The target is a restriction endonuclease type II-like domain-containing protein from Betaproteobacteria.

Target sequence: MRLSLAEAKRLGLKIAAATPAARSTAGRGRKGRMPEDVLWMSVRASYPEAVREYQGAVPGRRFRIDVALVDEKIAIECDGWQYHGKFKSAHETDRERQNLLAVAGWLILRFTSGQIFKDLSGVSATIDAAVQQRRALL

Starting nanobody, numbered sequentially along the chain: QVKLEESGGGLVQAGGSLRLSCAASGRTSDIDVVGWFRQTPGKERELVAAILLPNGQPHYADSVKGRFTISRDNAKSTVYLQMNSLKPEDTAVYYCAAWSIETEYYYWGPGTQVTVSS

Co-folded model of the target and the binder:
């Protein structure tokens, strides 16, 4: 049953036909960020201080870290191998980023989507070990 | 090759409950995770819950933790979102999404409206 636009507005409803979100999504879609979202949710559950899409690690640069534990300087990233490994210039840019993060004192942990979806307990154990070791050094 | 279809949306009063269903058909053996996203006008889709299919492990956004439960019925190829203690801020279009490690594509359903009135 359809409501008029006026009726929907008066009731505060959004009519699906007037905002067809389905035009963007039904069926197979573009690649997304579910591995990063799940990694974030998992880390956030154990470390409420975690920050996502953090850009403050290297002053003057806008390098994005997927999930950061800022006090420990731990960068936790989902490494999409299929996206990063195809071009030499992308590898060189990623190497520069990694070196600058390391010089700024960041420990970088990278996990594949397979590790995240099929071995999340192992991912969590690695993060926990890094946190314990970094906190012992601070 | 994967089709997702949501059902169970509707209008409910604050404090009420709804159960959303996401039925999957086609080549479902390649799916590694199923999630529920929601979207309000003018905002990006937000993942609110996900279930990892190898072990059934659920994950939740802070805004829904303790109120929403994601679960699955492998025999029916269906994933559920039980939404309890609903608030007006839960009003959104809810989308089921599936992800395959092999293809790295989302497969999306068409969405179902959930409206929570005060």
């Amino acid at each position: 049953m359809r409501l008029s636009l006026a009726e929907a507005k008066r009731l505060g409803l959004k009519i699906a036909a007037a905002t067809p979100a389905a035009r963007s999504t039904a069926g197979r879609g573009r690649k997304g960020r579910m591995p990063e979202d799940v990694l974030w949710m998992s880390v956030r559950a154990s470390y409420p201080e975690a920050v996502r899409e953090y850009q403050g690690a290297v002053p003057g640069r806008r390098f994005r870290i997927d999930v950061a534990l800022v006090d420990e300087k731990i960068a936790i990233e989902c490494d999409g191998w299929q996206y990063h490994g195809k071009f030499k210039s992308a590898h060189e840019t990623d190497r520069e980023r990694q070196n600058l993060l390391a010089v700024a004192g960041w420990l970088i942990l990278r996990f594949t989507s397979g590790q995240i979806f099929k071995d999340l307990s192992g991912v969590s154990a690695t993060i926990d070990a890094a946190v314990q070791q970094r906190r012992a050094l601070l | 090759q994967v089709k997702l279809e949501e059902s169970g949306g509707g209008l409910v009063q604050a404090g009420g409950s709804l159960r959303l269903s996401c039925a999957a058909s086609g080549r479902t053996s390649d799916i590694d995770v199923v999630g529920w996203f929601r979207q309000t006008p003018g905002k990006e889709r937000e993942l609110v819950a996900a279930i990892l299919l190898p072990n059934g492990q659920p994950h939740y956004a802070d805004s829904v933790k303790g109120r929403f439960t994601i679960s699955r019925d492998n025999a029916k190829s269906t994933v559920y979102l039980q939404m309890n203690s609903l608030k007006p801020e839960d009003t959104a279009v809810y989308y089921c999404a599936a992800w395959s490690i092999e293809t790295e594509y989302y497969y999306w359903g068409p969405g179902t409206q959930v409206t929570v009135s005060s």

Nothing here was tested at the bench, and all structures and effects on binding are computed predictions.

Round 1 makes V33T and Y105W in the starting nanobody, and the variant ranks lower. Before mutation, V33 in CDR1 lies against target M34 and F117, and Y105 in CDR3 against target R28 and R30. Threonine brings a hydroxyl to a nonpolar patch and tryptophan adds bulk, but the variant has no reliable pose to show which matters. The starting design remains the template, the best design so far and the basis for further mutations.

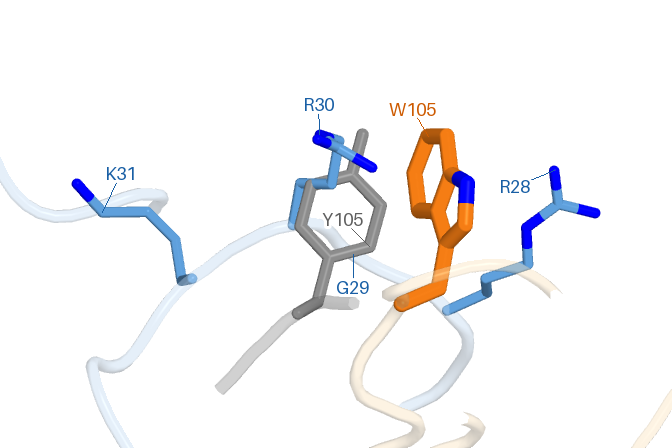
Y105W with target R28, G29, R30 and K31, showing the old side chain in gray, the new one in orange and target residues in blue. Only one of the repeated predictions is pictured each time, with dashes for its possible hydrogen bonds; the description keeps to bonds found in a majority of the models.

With L52V and E104S in round 2, predicted affinity falls. In CDR2, L52 reaches target F117 and L120, while the shorter valine reaches only F117. In CDR3, serine gives up the salt bridge from E104 to target K31 and finds no lasting partner. The pose shifts, and binder H59 leaves target M41. Either shortening could be responsible, and neither is kept.

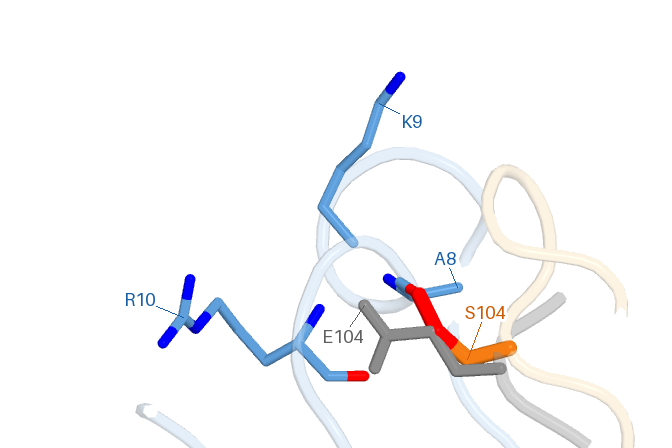
E104S with target A8, K9 and R10, the old binder overlaid on the new pose.

Round 3 combines V33A with Y106Q, and the modelled interaction gets stronger. Alanine keeps target F117 but releases M34. In CDR3, glutamine preserves the tyrosine's packing on target G32 and M34 and its hydrogen bond to the M34 backbone, while dropping contacts with G29, K31 and R33. The nanobody resettles, and its W99 gains target S113. Smaller side chains may let it sit more comfortably around M34, although their contributions cannot be separated. Both mutations enter the template.

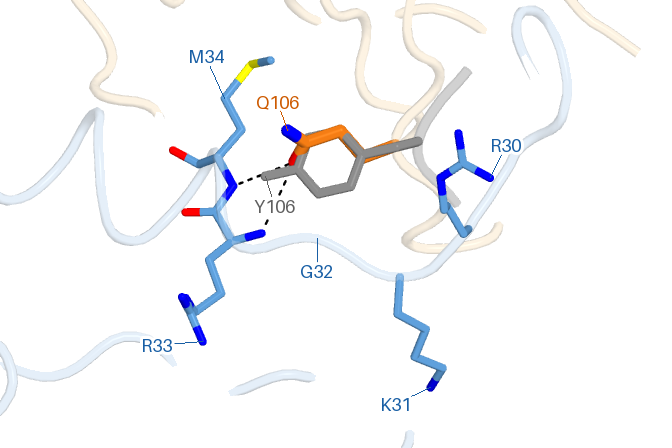
Y106Q with target R30, K31, G32, R33 and M34.

Q106V, alone in round 4, ranks far lower. Valine still touches target G32 but loses both the packing on M34 and the hydrogen bond to its backbone. A short, branched hydrocarbon has neither glutamine's reach nor its polar tip, which suggests that this position needs those features. Q106 stays.

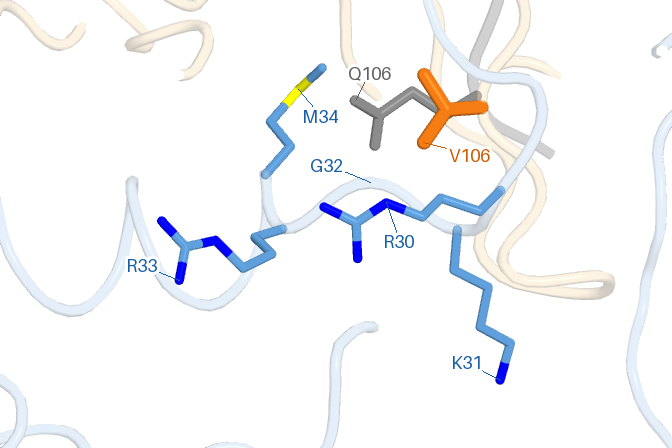
Q106V with target residues R30 through M34.

Predicted affinity falls sharply in round 5, which pairs A33V with Q106S. The restored valine regains target M34 alongside F117, but serine makes no steady contact where glutamine held target G32 and M34. Serine is polar yet probably too short, consistent with round 4, though the valine may share the cost. The template is unchanged.

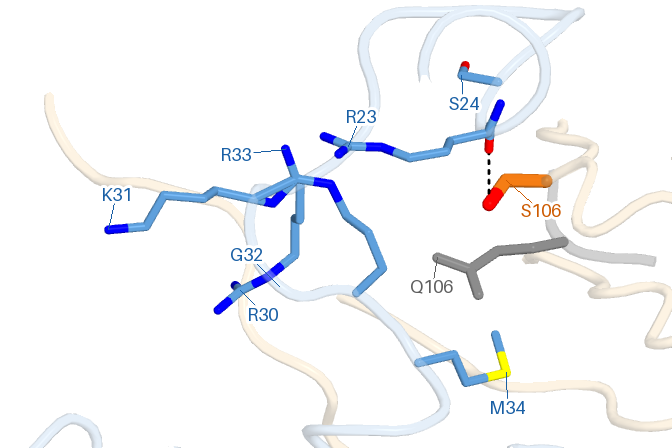
Q106S with target R23, S24 and residues R30 through M34.

In round 6, A33M and W99S make the modelled interaction much weaker. In the template, W99 of CDR3 spreads across target G32, M34, P35, S113 and F117, with the small A33 also touching F117. Serine removes that broad surface, and methionine may crowd the patch. With no dependable pose these remain conjectures, and the pair is discarded.

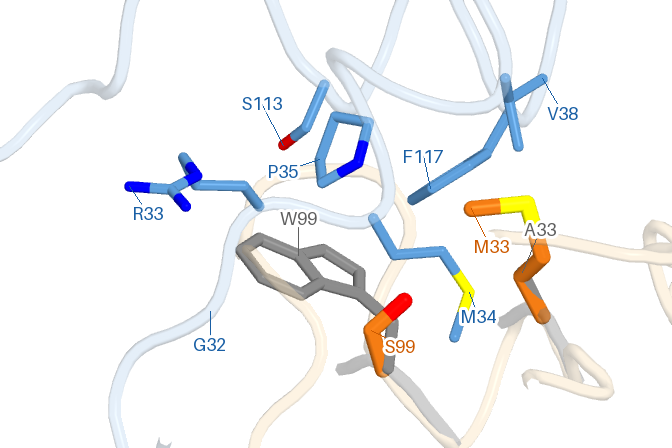
W99S and A33M overlaid on the earlier pose, with target G32, M34, P35, V38, S113 and F117.

Round 7 introduces Q57A and Q106R, and the design ranks lower. Position 57 in CDR2 has no stable target contact either way. Arginine hydrogen-bonds to the backbone of target G32 but loses glutamine's hold on M34, and it adds positive charge beside an already basic loop. Length and polarity alone therefore seem insufficient at 106. Neither mutation is retained.

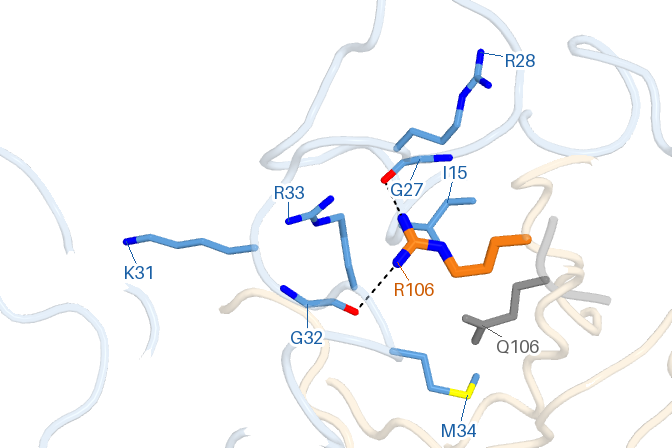
Q106R with target R28, K31, G32, R33 and M34.

Y105W comes alone in round 8, and predicted affinity falls steeply. The template's tyrosine rests on target G29, whereas the tryptophan variant cannot be placed with confidence. This mutation is thus harmful by itself in the model and may account for round 1. Perhaps the larger ring fits the loop poorly, but the contacts cannot say. Y105 stays.

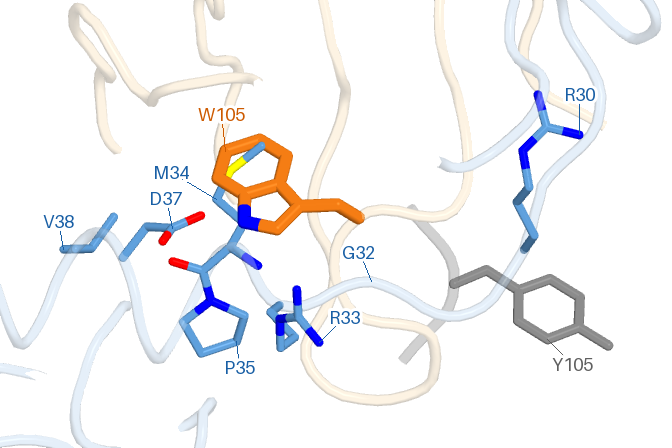
Y105W overlaid on the earlier pose, with target R30, G32, R33, M34, P35, D37 and V38.

For G35M and I101W in round 9, the modelled interaction gets weaker. Methionine in CDR1 packs against target M34, which glycine only grazes. Tryptophan in CDR3 keeps the isoleucine's contacts with target G114 and K118 but loses F117. The shifted pose adds packing elsewhere while breaking the salt bridge from binder D62 to target R44. Added bulk appears to displace useful contacts, and the template stands.

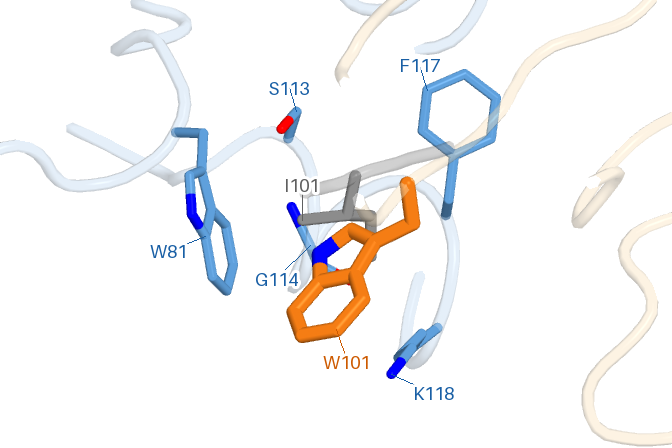
I101W with target W81, S113, G114, F117 and K118.

Round 10 tests W99V with Y107M, and the ranking is essentially unchanged. Valine keeps target M34 and F117 and gains W81, while giving up G32, P35 and S113. Methionine loses the faint contact of Y107, in CDR3, with target R28. Binder F37 and Q106 make new contacts with target G32, which may compensate. Position 99 evidently tolerates a smaller hydrophobic residue in this setting, but the pair is not adopted.

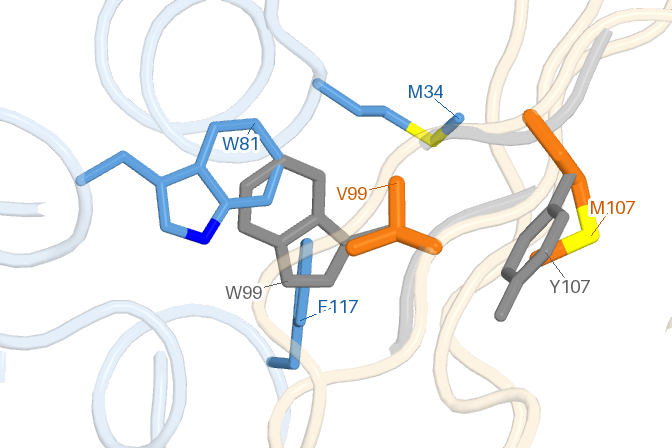
W99V and Y107M with target M34, W81 and F117, the old binder overlaid on the new pose.

The combination of A33F and Y105W in round 11 ranks much lower. Phenylalanine extends from target F117 to M34 and V38, while tryptophan loses the tyrosine's contact with target G29 and finds no replacement. Since Y105W is already costly alone, this result says little about phenylalanine. Both are dropped.

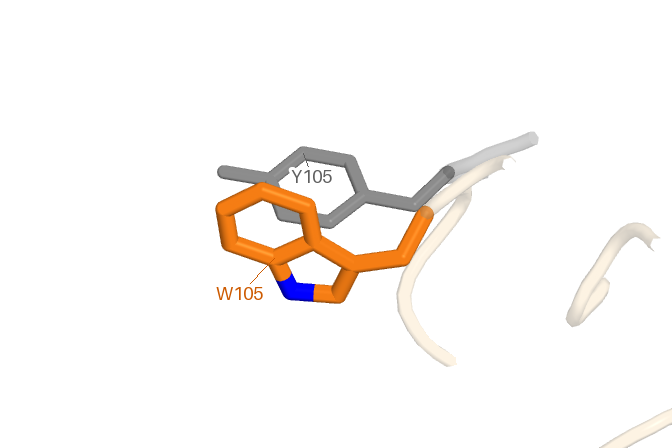
Y105W, the old binder overlaid on the new pose, with no target residue near enough to draw.

Round 12 joins A33F to I101L, and predicted affinity falls. Phenylalanine covers target M34 and F117, but leucine merely brushes S113 where isoleucine packed on G114, F117 and K118. Binder L52 also leaves target V38 and L120, and binder D62 loses its salt bridge. Either the larger ring or leucine's different branching could unsettle the fit, so the template keeps A33 and I101.

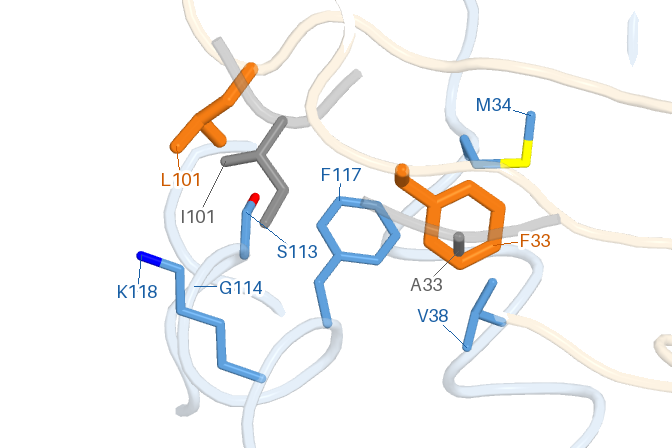
I101L and A33F with target M34, V38, S113, G114, F117 and K118.

W99Y, the only mutation in round 13, makes predicted affinity rise. Tyrosine retains target G32, M34, P35 and F117, giving up S113. As the pose adjusts, framework residues F37, L47 and A61 gain packing on target D37, V38 and M41, respectively, although other contacts go, including the salt bridge from binder D62. The smaller ring may cover the hydrophobic patch while letting the framework settle against the target helix. Y99 joins the template.

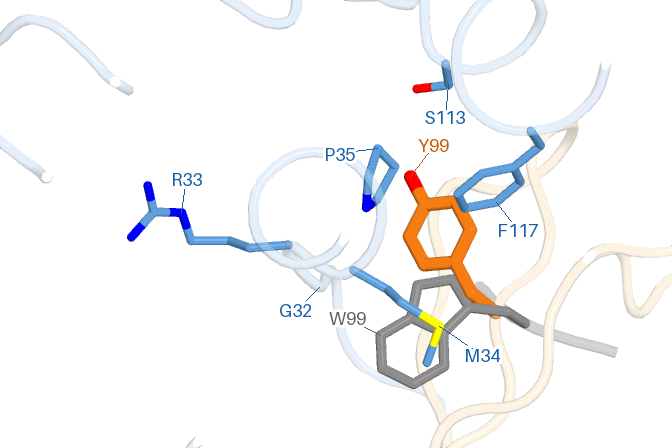
W99Y with target G32, R33, M34, P35, S113 and F117.

Round 14 makes E104Q, and the modelled interaction holds about level. In this template, E104 forms a salt bridge with target K31 and both packs and hydrogen-bonds at W81. Glutamine keeps only the backbone-to-backbone bond with target G32. The contacts do not explain why these losses cost so little, but the charge appears dispensable here. E104 remains.

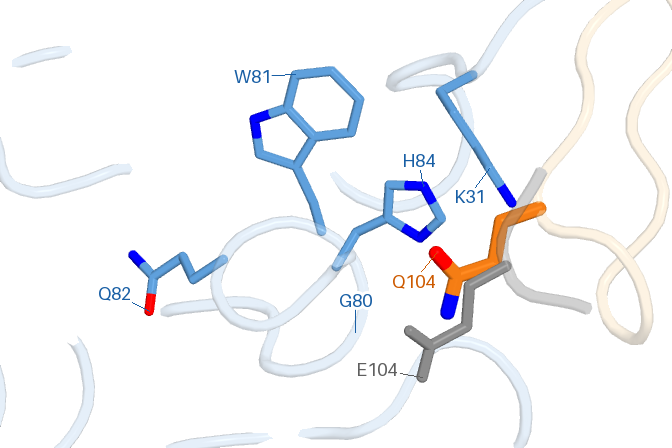
E104Q with target K31, G80, W81, Q82 and H84.

With A50Q and Y107T in round 15, the design ranks far lower. A50 in CDR2 sits at the edge of contact with target V38 and M41, and Y107 now packs on target R28 and G29. Glutamine might crowd a nonpolar gap, and threonine removes the ring, but no trustworthy pose emerges to distinguish these possibilities. Neither is carried forward.

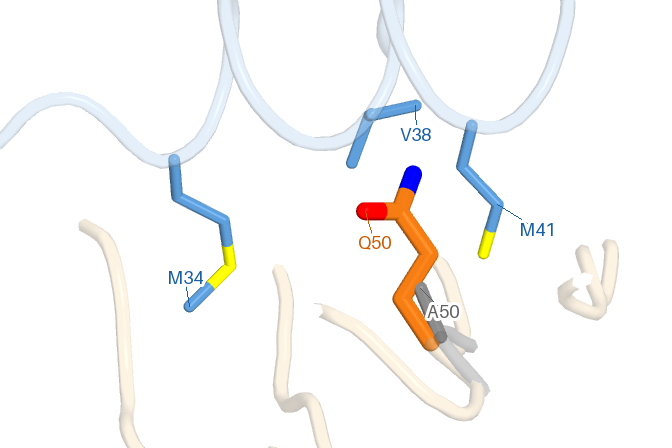
A50Q overlaid on the earlier pose, with target M34, V38 and M41.

Round 16 places P54K and G56D in CDR2, and the modelled interaction gets stronger. Neither original residue has a steady target contact. The new lysine packs along target K118 and hydrogen-bonds to its backbone, while D56 stays clear. In the shifted pose, binder D32 forms a salt bridge with target K118 and binder D62 regains target R44, though some framework packing is lost. Lysine supplies the direct contact, but aspartate could help by shaping the loop, so the credit belongs to the pair. Both enter the template.

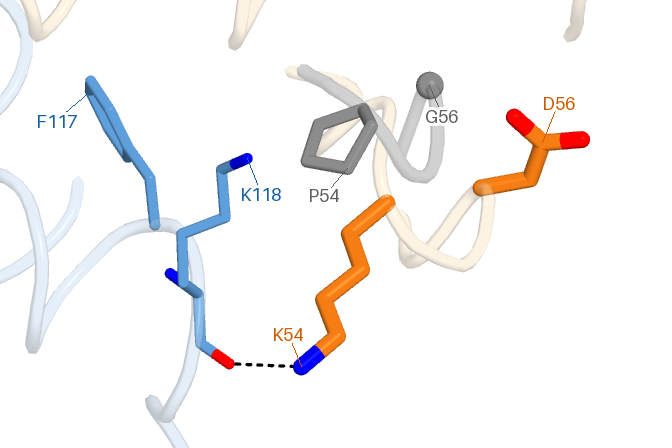
P54K and G56D with target F117 and K118.

Predicted affinity falls in round 17 with Y99F and Q106P. Phenylalanine matches tyrosine's packing on target M34, P35 and F117. Proline, which has no backbone NH to donate, loses all of glutamine's contacts with target R30, G32 and M34. Binder Q1 and V2 also leave target G27. Proline is the likelier cause, though it is not isolated, and the template is retained.

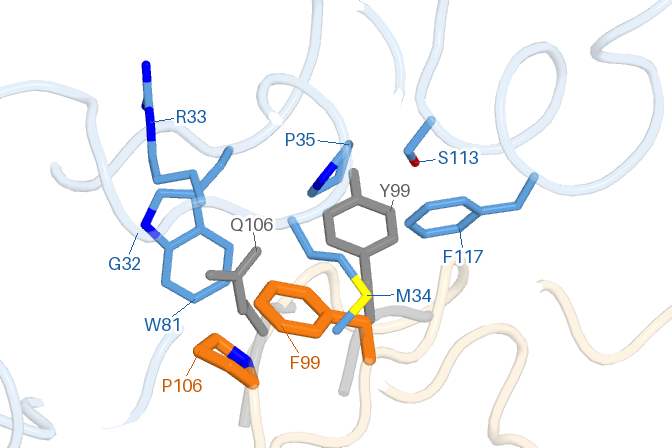
Y99F and Q106P with target G32, R33, M34, P35, W81, S113 and F117.

The best design overall is the round 16 template, carrying V33A, P54K, G56D, W99Y and Y106Q. It ranks far higher than the start, and its interface is predicted with confidence.

Final sequence: QVKLEESGGGLVQAGGSLRLSCAASGRTSDIDAVGWFRQTPGKERELVAAILLKNDQPHYADSVKGRFTISRDNAKSTVYLQMNSLKPEDTAVYYCAAYSIETEYQYWGPGTQVTVSS

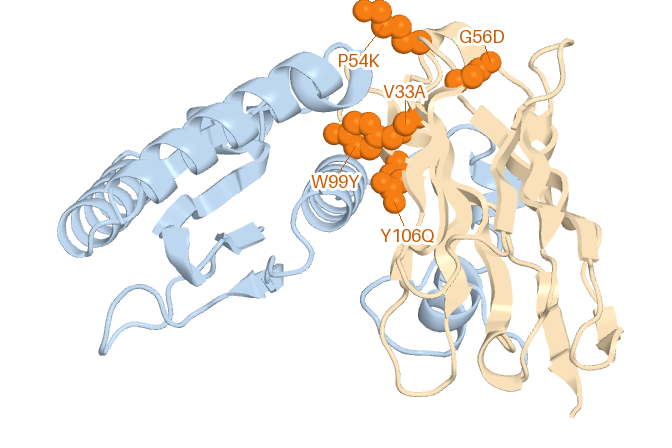
The final complex, with the target in pale blue, the binder in pale orange and side chains that differ from the start as orange spheres.

The predictions favor a binder that covers target M34 and F117 with moderately sized hydrophobic side chains while following the loop from G27 to R33. Tyrosine at binder 99 improves on tryptophan, supported by a small alanine at 33, leucine at 52 and isoleucine at 101. Glutamine is favored at 106, where it packs on target M34 and hydrogen-bonds to its backbone, and tyrosines at 105 and 107 lie along the target loop. At the margins, binder K54 and D32 engage target K118, with D56 accompanying the lysine, and binder D62 pairs with target R44. The charge at binder 104 seems optional.

The clearest things to avoid in the model are tryptophan at binder 105 and valine at 106. Serine, arginine or proline at 106, serine at 99, replacements for I101 and extra bulk at 33, 35 or 50 also accompany lower predicted affinity, though only in paired mutations.